Biochemist: Which surface does this antibody Fv cover on its target, ubiquitin from Acidianus? Both antibody chains are numbered sequentially.

Target: MTKVILLGPLSQTFGFKEKEIQANTLFDIINAVDSGKHILIDGEKIRSGFIILIDGIDSRLYSNANIKQDSVISIIPVNHGG

Starting design: VH: EVQLVESGGGLVQPGGSLRLSCAASGFYTDYIVEHWVRQAPGKGLEWVASISTEDGSTSYADSVKGRFTISADTSKNTAYLQMNSLRAEDTAVYYCARSLVGGPYTPSPFQYWGQGTLVTVSS VL: DIQMTQSPSSLSASVGDRVTITCRASQSIGNYLAWYQQKPGKAPKLLIYSKDNLMSGVPSRFSGSRSGTDFTLTISSLQPEDFATYYCQQAPGKSKPLTFGQGTKVEIK

In silico complex, binder last:
């Protein structure tokens, strides 16, 4: 079971701060949190405007092939690109 | 992709002052901690200071308390290290580094590093 | 304050050797230990986080482990590009001093 933590205003948007998700890939985990709201997901890809952490590491620096069952995923809204 | 670039290093006399900058490109969020880490010639890594962008809280190594001040300008995605009352033992390469905070009890390793800027304190 | 004691301070080994570096914390830090590799003239690079997780692009010959407050970095078959200094670090989050080990210089014979 992978734990998902929503930071900032995302917890109010989705109605929870933390949730356990059973899924094998980062996309499937984020898609389950999104629940068809199209806030985090656009078609078959994760929207820009968020930083996704896998055990504290920016997912863009991390191969997501093997997310562990006890991994913690954090979703952070960005304020602006730099 | 995030890139960190330090600037402001140079030669300064004991008792002098210097201000280092760490300009970041890429994303910005309130869940960043900015760090300065120094390395004296031939020596190991020494953490110097940190600032959280979430609440502005700061921490310092005992060796620099009262002399160094870390700050951040979130509108410029830039951190600063103001170094006053410099001593010969402050001579080092100064790296900026960044960690991200994903919630309570999550690991926050230094996953982004700059190239370093050399500070030399000598007569 | 938490002290990180790293050993050995230096070692020499041949290509193909198994190399082990140890980092001991003065009190419990859970799994919040990171390993960094630093090559001469370069910034440190995060190698392993949360004791045993490899960063993307790190070869599988690198591994990390924990036994209590003792943490180990292992290189199973040393390669010429592994000549570097390795540092452990307690990564406890904001507001506490973030302590590095003293470093281990790995030299290739």
């Amino acid at each position: 079971m992978t734990k998902v933590i929503l930071l900032g205003p995302l917890s109010q948007t989705f109605g929870f701060k933390e949730k356990e998700i059973q899924a094998n890939t980062l996309f499937d985990i984020i898609n389950a949190v999104d629940s068809g709201k199209h806030i985090l997901i656009d078609g078959e890809k994760i929207r820009s405007g968020f930083i996704i952490l896998i055990d504290g590491i920016d997912s863009r620096l991390y191969s997501n092939a093997n997310i562990k069952q006890d991994s913690v995923i954090s979703i952070i809204p960005v304020n602006h690109g730099g | 992709e995030v890139q960190l670039v330090e600037s402001g290093g140079g030669l300064v006399q004991p008792g002098g002052s210097l201000r280092l900058s760490c300009a970041a490109s890429g994303f910005y969020t309130d869940y960043i901690v900015e760090h300065w880490v120094r390395q004296a010639p031939g020596k190991g890594l020494e953490w110097v200071a940190s600032i959280s962008t979430e609440d502005g809280s700061t921490s310092y190594a005992d060796s620099v308390k009262g002399r160094f001040t870390i700050s951040a300008d979130t509108s410029k995605n830039t951190a600063y290290l103001q170094m006053n009352s410099l001593r010969a033992e402050d001579t080092a390469v100064y790296y900026c580094a960044r960690s991200l905070v994903g919630g309570p009890y999550t690991p926050s390793p230094f996953q982004y590093w700059g190239q370093g800027t050399l500070v030399t304190v000598s007569s | 304050d938490i002290q990180m004691t790293q050993s050995p301070s230096s070692l020499s080994a041949s290509v193909g050797d198994r190399v082990t570096i140890t980092c001991r914390a003065s009190q419990s830090i859970g799994n919040y230990l990171a390993w960094y590799q630093q090559k001469p003239g370069k910034a440190p690079k995060l190698l392993i986080y949360s004791k045993d997780n490899l960063m993307s692009g790190v070869p599988s010959r690198f591994s990390g482990s924990r036994s209590g407050t003792d943490f180990t970095l292992t290189i199973s078959s040393l390669q010429p590009e592994d000549f570097a200094t390795y540092y452990c670090q307690q990564a406890p989050g904001k507001s506490k001093p973030l302590t590095f080990g003293q470093g281990t210089k790995v030299e290739i014979k």

Structural biologist: The heavy chain covers the target's strands around L7, L53 and I76, and its tail around N79. Both chains meet the target segment from G56 to Y62. Every structure and outcome here is a computed prediction, not a measurement.

Biochemist: Does light Y49F make a tighter or a looser binder?

Structural biologist: Tighter, as predicted, so it becomes the working design. This framework ring rests against target I57 and Y62 with or without its hydroxyl, so its contacts don't explain the gain.

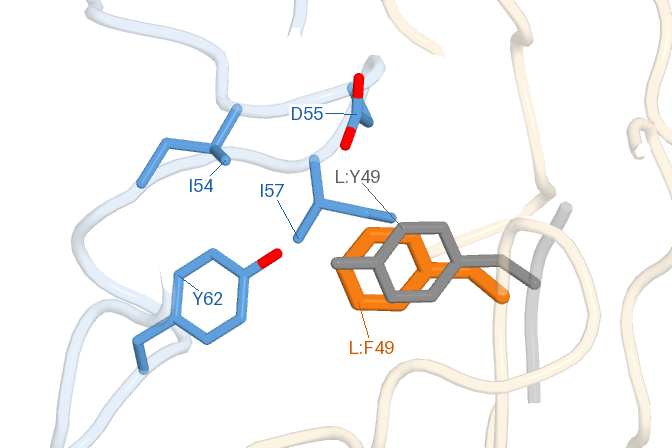
Light Y49F beside target I57 and Y62, with the old side chain gray, the new one orange and target residues blue. These views use one predicted model apiece and draw its polar contacts as dashes; the discussion ignores those that don't recur across predictions.

Biochemist: If light N53S/L54G were the only difference, would binding stay the same?

Structural biologist: Yes, roughly, in the prediction, so neither is kept. Light 53 loses its hydrogen bond to target K68, while G54 gains backbone bonds to target S63. These may offset each other.

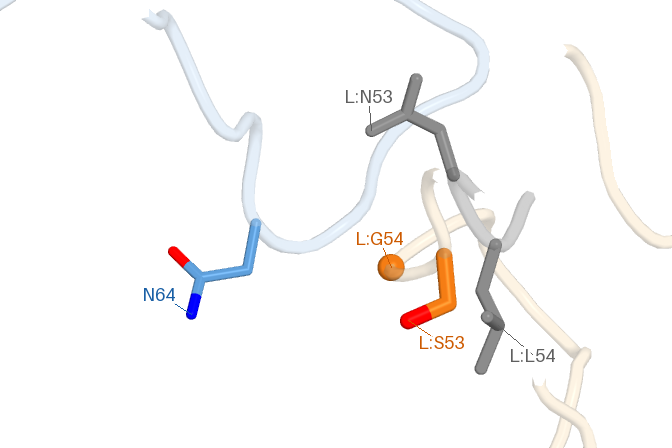
Light N53S/L54G near target N64, with the old binder laid onto the new pose.

Biochemist: Does heavy Q111N strengthen binding?

Structural biologist: No, predicted binding weakens sharply. In CDR-H3, Q111 hydrogen-bonds to the backbone of target G56 and D58 and lies against I57 and L61. Asparagine keeps only the I57 contact, probably because it is one carbon shorter.

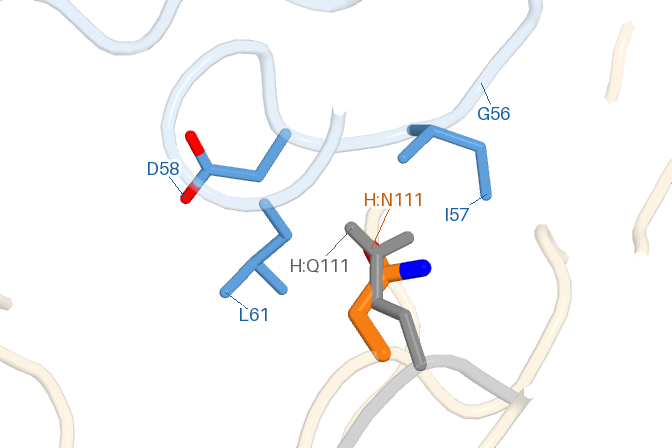
Heavy Q111N with target G56, I57, D58 and L61.

Biochemist: How would you categorise heavy Q111N together with light M55L?

Structural biologist: Strongly affinity-reducing, by prediction. N111 now reaches target D58 and L61 but misses G56 and I57. Light L55, in CDR-L2, keeps methionine's contact with L61 and loses I57. Again, the shorter amide cannot seem to span the site.

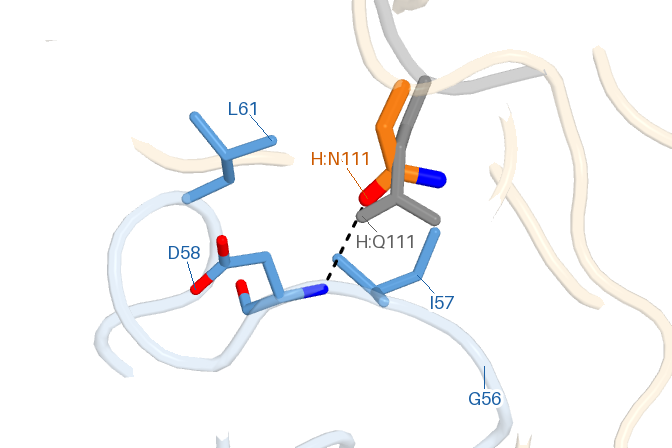
Heavy Q111N among target G56, I57, D58 and L61.

Biochemist: Consider light F49Y/D52N. Does it raise, lower or preserve binding?

Structural biologist: It is expected to preserve it, and the working design stands. The restored tyrosine touches target I57 but not Y62, and N52 gives up the salt bridge to target K68. That bridge looks dispensable, and phenylalanine's advantage may depend on context.

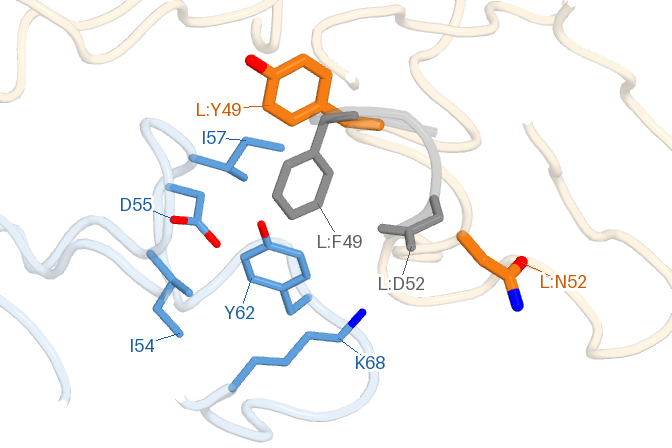
Light F49Y/D52N with target I57, Y62 and K68.

Biochemist: Is heavy G102L favourable or unfavourable?

Structural biologist: Very unfavourable for predicted binding. The backbone of G102 hydrogen-bonds to target S74, whereas the leucine variant cannot be placed reliably. Presumably CDR-H3 lies too close to the strand to admit that side chain.

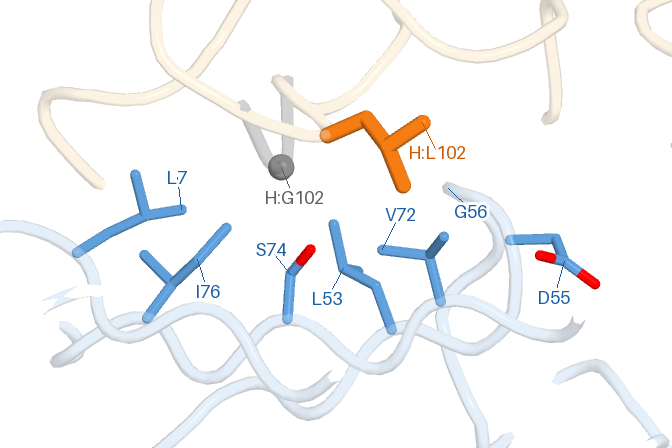
Heavy G102L near target L53, S74 and I76.

Biochemist: Is heavy D30N with light L54G tighter or looser?

Structural biologist: Predicted tighter, and both join the working design. In CDR-H1, D30 only grazes target N79, while N30 bonds to the backbone of P77 and N79 and nestles against V78. An amide can donate hydrogen bonds to carbonyls, which a carboxylate cannot. Light G54 again bonds to target S63, and neighbouring heavy residues shift, so the credit is shared.

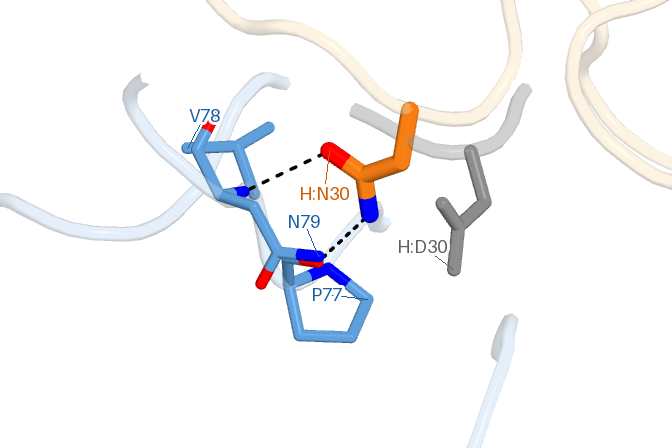
Heavy D30N beside target P77, V78 and N79.

Biochemist: With heavy Y31T/V101W and light S56W, would binding remain the same?

Structural biologist: No, it is predicted to decrease. Heavy T31 keeps target I76 but loses tyrosine's contact with L7 and its bond to the G8 backbone. Heavy W101 presses on L7, which valine only brushed. Light W56 loses serine's bonds to the target backbone at L61 and S63. Any of the three could contribute.

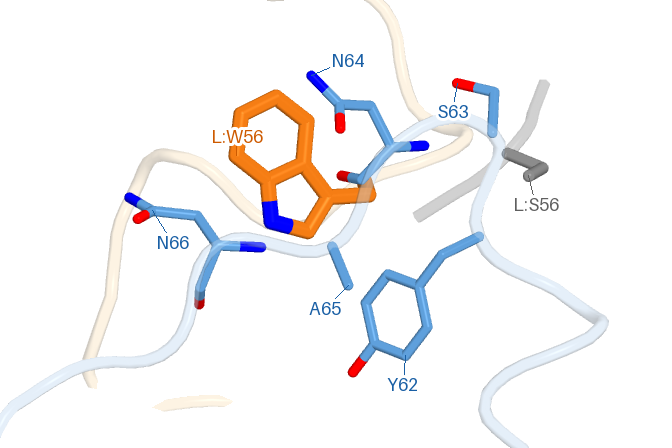
Light S56W near target Y62, S63 and N64, with the old binder laid onto the new pose.

Biochemist: Does heavy S108Y/P109I/Y112N bring stronger binding?

Structural biologist: No, computed binding is far weaker. Y108 loses serine's bond to the target G56 backbone, and N112 loses tyrosine's bond to D58 and its contact with L61. Isoleucine at 109 still meets target I57, though losing proline may loosen CDR-H3. Their effects can't be separated.

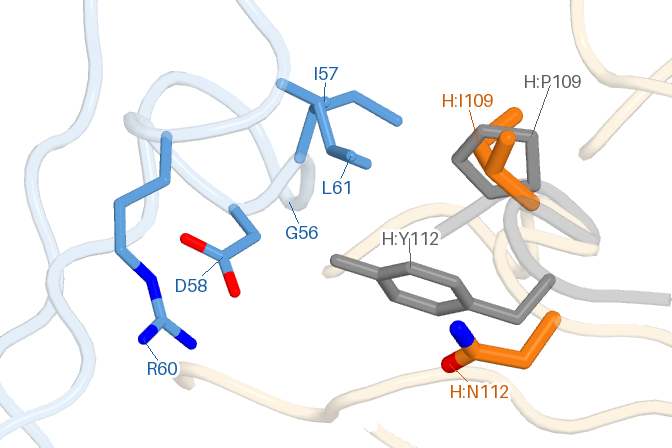
Heavy P109I/Y112N with target I57, D58 and L61.

Biochemist: Which category fits heavy N30E with light G54L/P92D?

Structural biologist: Affinity-reducing, in the model. Heavy E30 loses the hold on target P77 through N79, consistent with that site wanting a hydrogen-bond donor. Light L54 also forfeits the bonds to target S63. Light 92 makes no lasting contact as either residue.

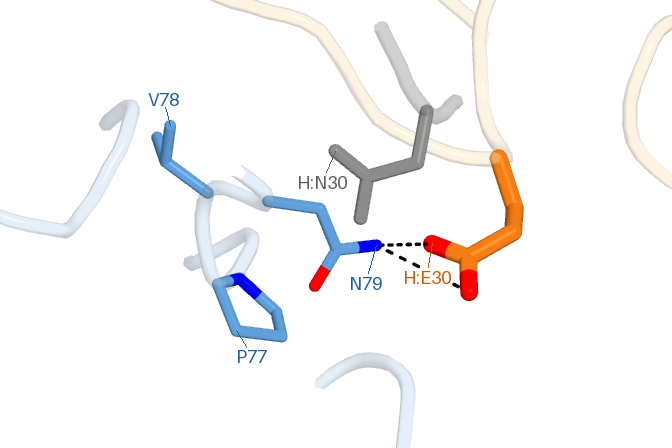
Heavy N30E beside target P77, V78 and N79.

Biochemist: Does heavy S108H with light S56N raise, lower or preserve binding?

Structural biologist: It preserves predicted binding, and neither is carried forward. Heavy H108 lets go of target G56. Light N56 keeps serine's bonds and adds contacts from target R60 through S63, which may compensate.

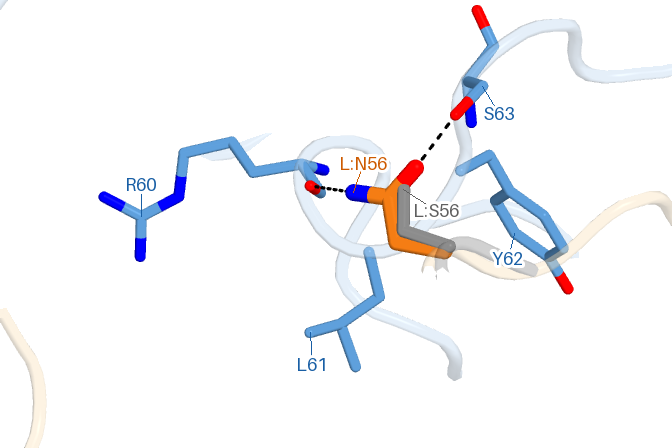
Light S56N along target R60, L61, Y62 and S63.

Biochemist: Is heavy T106V with light N53S/M55L favourable?

Structural biologist: Favourable for computed binding, and all three enter the working design. Heavy V106 skims target D55, G56, V72 and S74, besides the I5 that threonine brushed. Light S53 only grazes the target, and L55 sits on target L61 and Y62 as methionine did. Light G54 gains a backbone bond to target N64, while light S56 loses one to S63. No single contact clearly explains the gain.

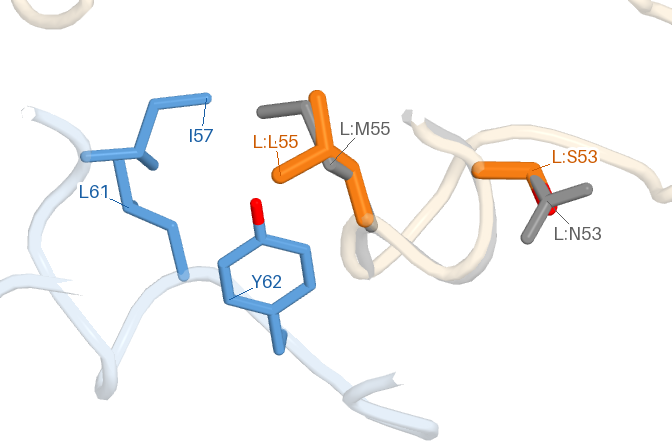
Light N53S/M55L near target I57, L61 and Y62.

Biochemist: And heavy S108T, tighter or looser?

Structural biologist: Looser, the prediction says. Threonine still touches target G56 but loses serine's bond to its backbone. Histidine lost that bond without a net cost, albeit alongside light S56N, so threonine's branched shape may also matter.

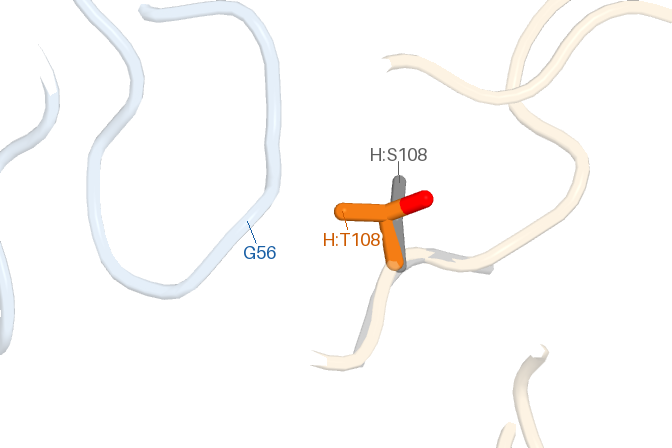
Heavy S108T beside target G56.

Biochemist: Would heavy V101F with light L55H/S56V leave binding unchanged?

Structural biologist: No, a large decrease is predicted. Heavy F101 leans on target L7, as tryptophan did. The more polar light H55 keeps target Y62 but loses L61, while light V56 retains its backbone bond and adds packing. Both designs with an aromatic at heavy 101 shift CDR-H1, hinting at crowding, though neither isolates it.

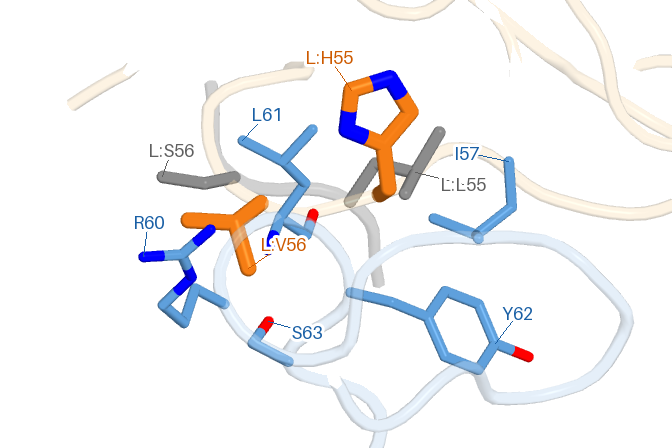
Light L55H/S56V with target L61, Y62 and S63.

Biochemist: Does heavy Y28H/V106A with light S56G give stronger binding?

Structural biologist: No, modelled binding weakens. Heavy H28 leaves tyrosine's hydrophobic partners, target I51 and V78, for N79 through G81, and heavy T29 and N30 lose bonds to the tail. Heavy A106 brushes less of the target, while light G56 keeps the backbone bond to target L61. The rearranged CDR-H1 is a plausible cause.

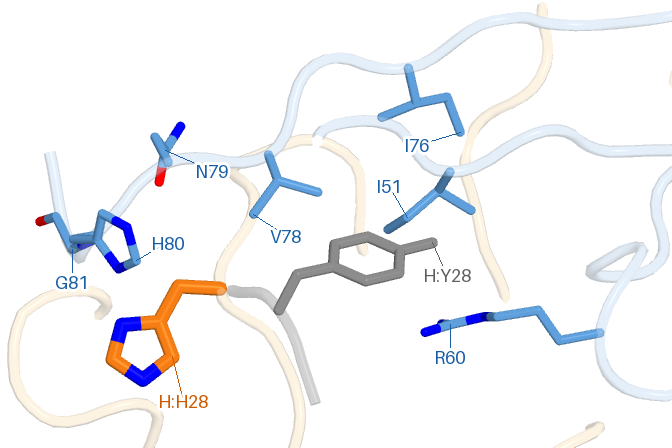
Heavy Y28H with target I51, V78, N79, H80 and G81.

Biochemist: Which design is best overall?

Structural biologist: The one with heavy D30N/T106V and light Y49F/N53S/L54G/M55L. It is predicted to bind far better than the start, with a confidently modelled interface.

Final design: VH: EVQLVESGGGLVQPGGSLRLSCAASGFYTNYIVEHWVRQAPGKGLEWVASISTEDGSTSYADSVKGRFTISADTSKNTAYLQMNSLRAEDTAVYYCARSLVGGPYVPSPFQYWGQGTLVTVSS VL: DIQMTQSPSSLSASVGDRVTITCRASQSIGNYLAWYQQKPGKAPKLLIFSKDSGLSGVPSRFSGSRSGTDFTLTISSLQPEDFATYYCQQAPGKSKPLTFGQGTKVEIK

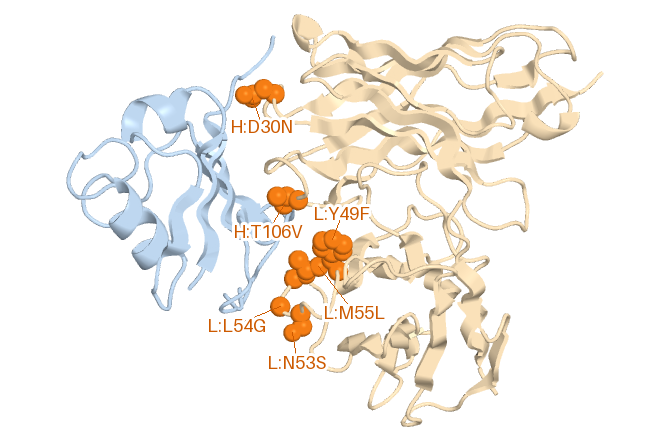
The final complex, target pale blue and binder pale orange, with side chains that differ from the start as orange spheres.

Biochemist: So what does this target want from a binder?

Structural biologist: The predictions favour hydrogen bonds to its exposed backbone, with hydrophobic packing alongside. Single substitutions give the clearest support: glutamine at heavy 111 to span target G56 to L61, glycine at heavy 102 against target S74, serine over threonine at heavy 108 and, depending on context, phenylalanine at light 49 against target I57.

Less certainly, they favour asparagine at heavy 30 for the target's tail, tyrosines at heavy 28, 31 and 112 for its hydrophobic patches, and valine at heavy 106. Along target L61 to N64, they favour glycine at light 54, leucine at light 55 and serine or asparagine at light 56. They argue against shortening heavy 111 or adding bulk at heavy 102, and more tentatively against acids at heavy 30 and aromatics at heavy 101.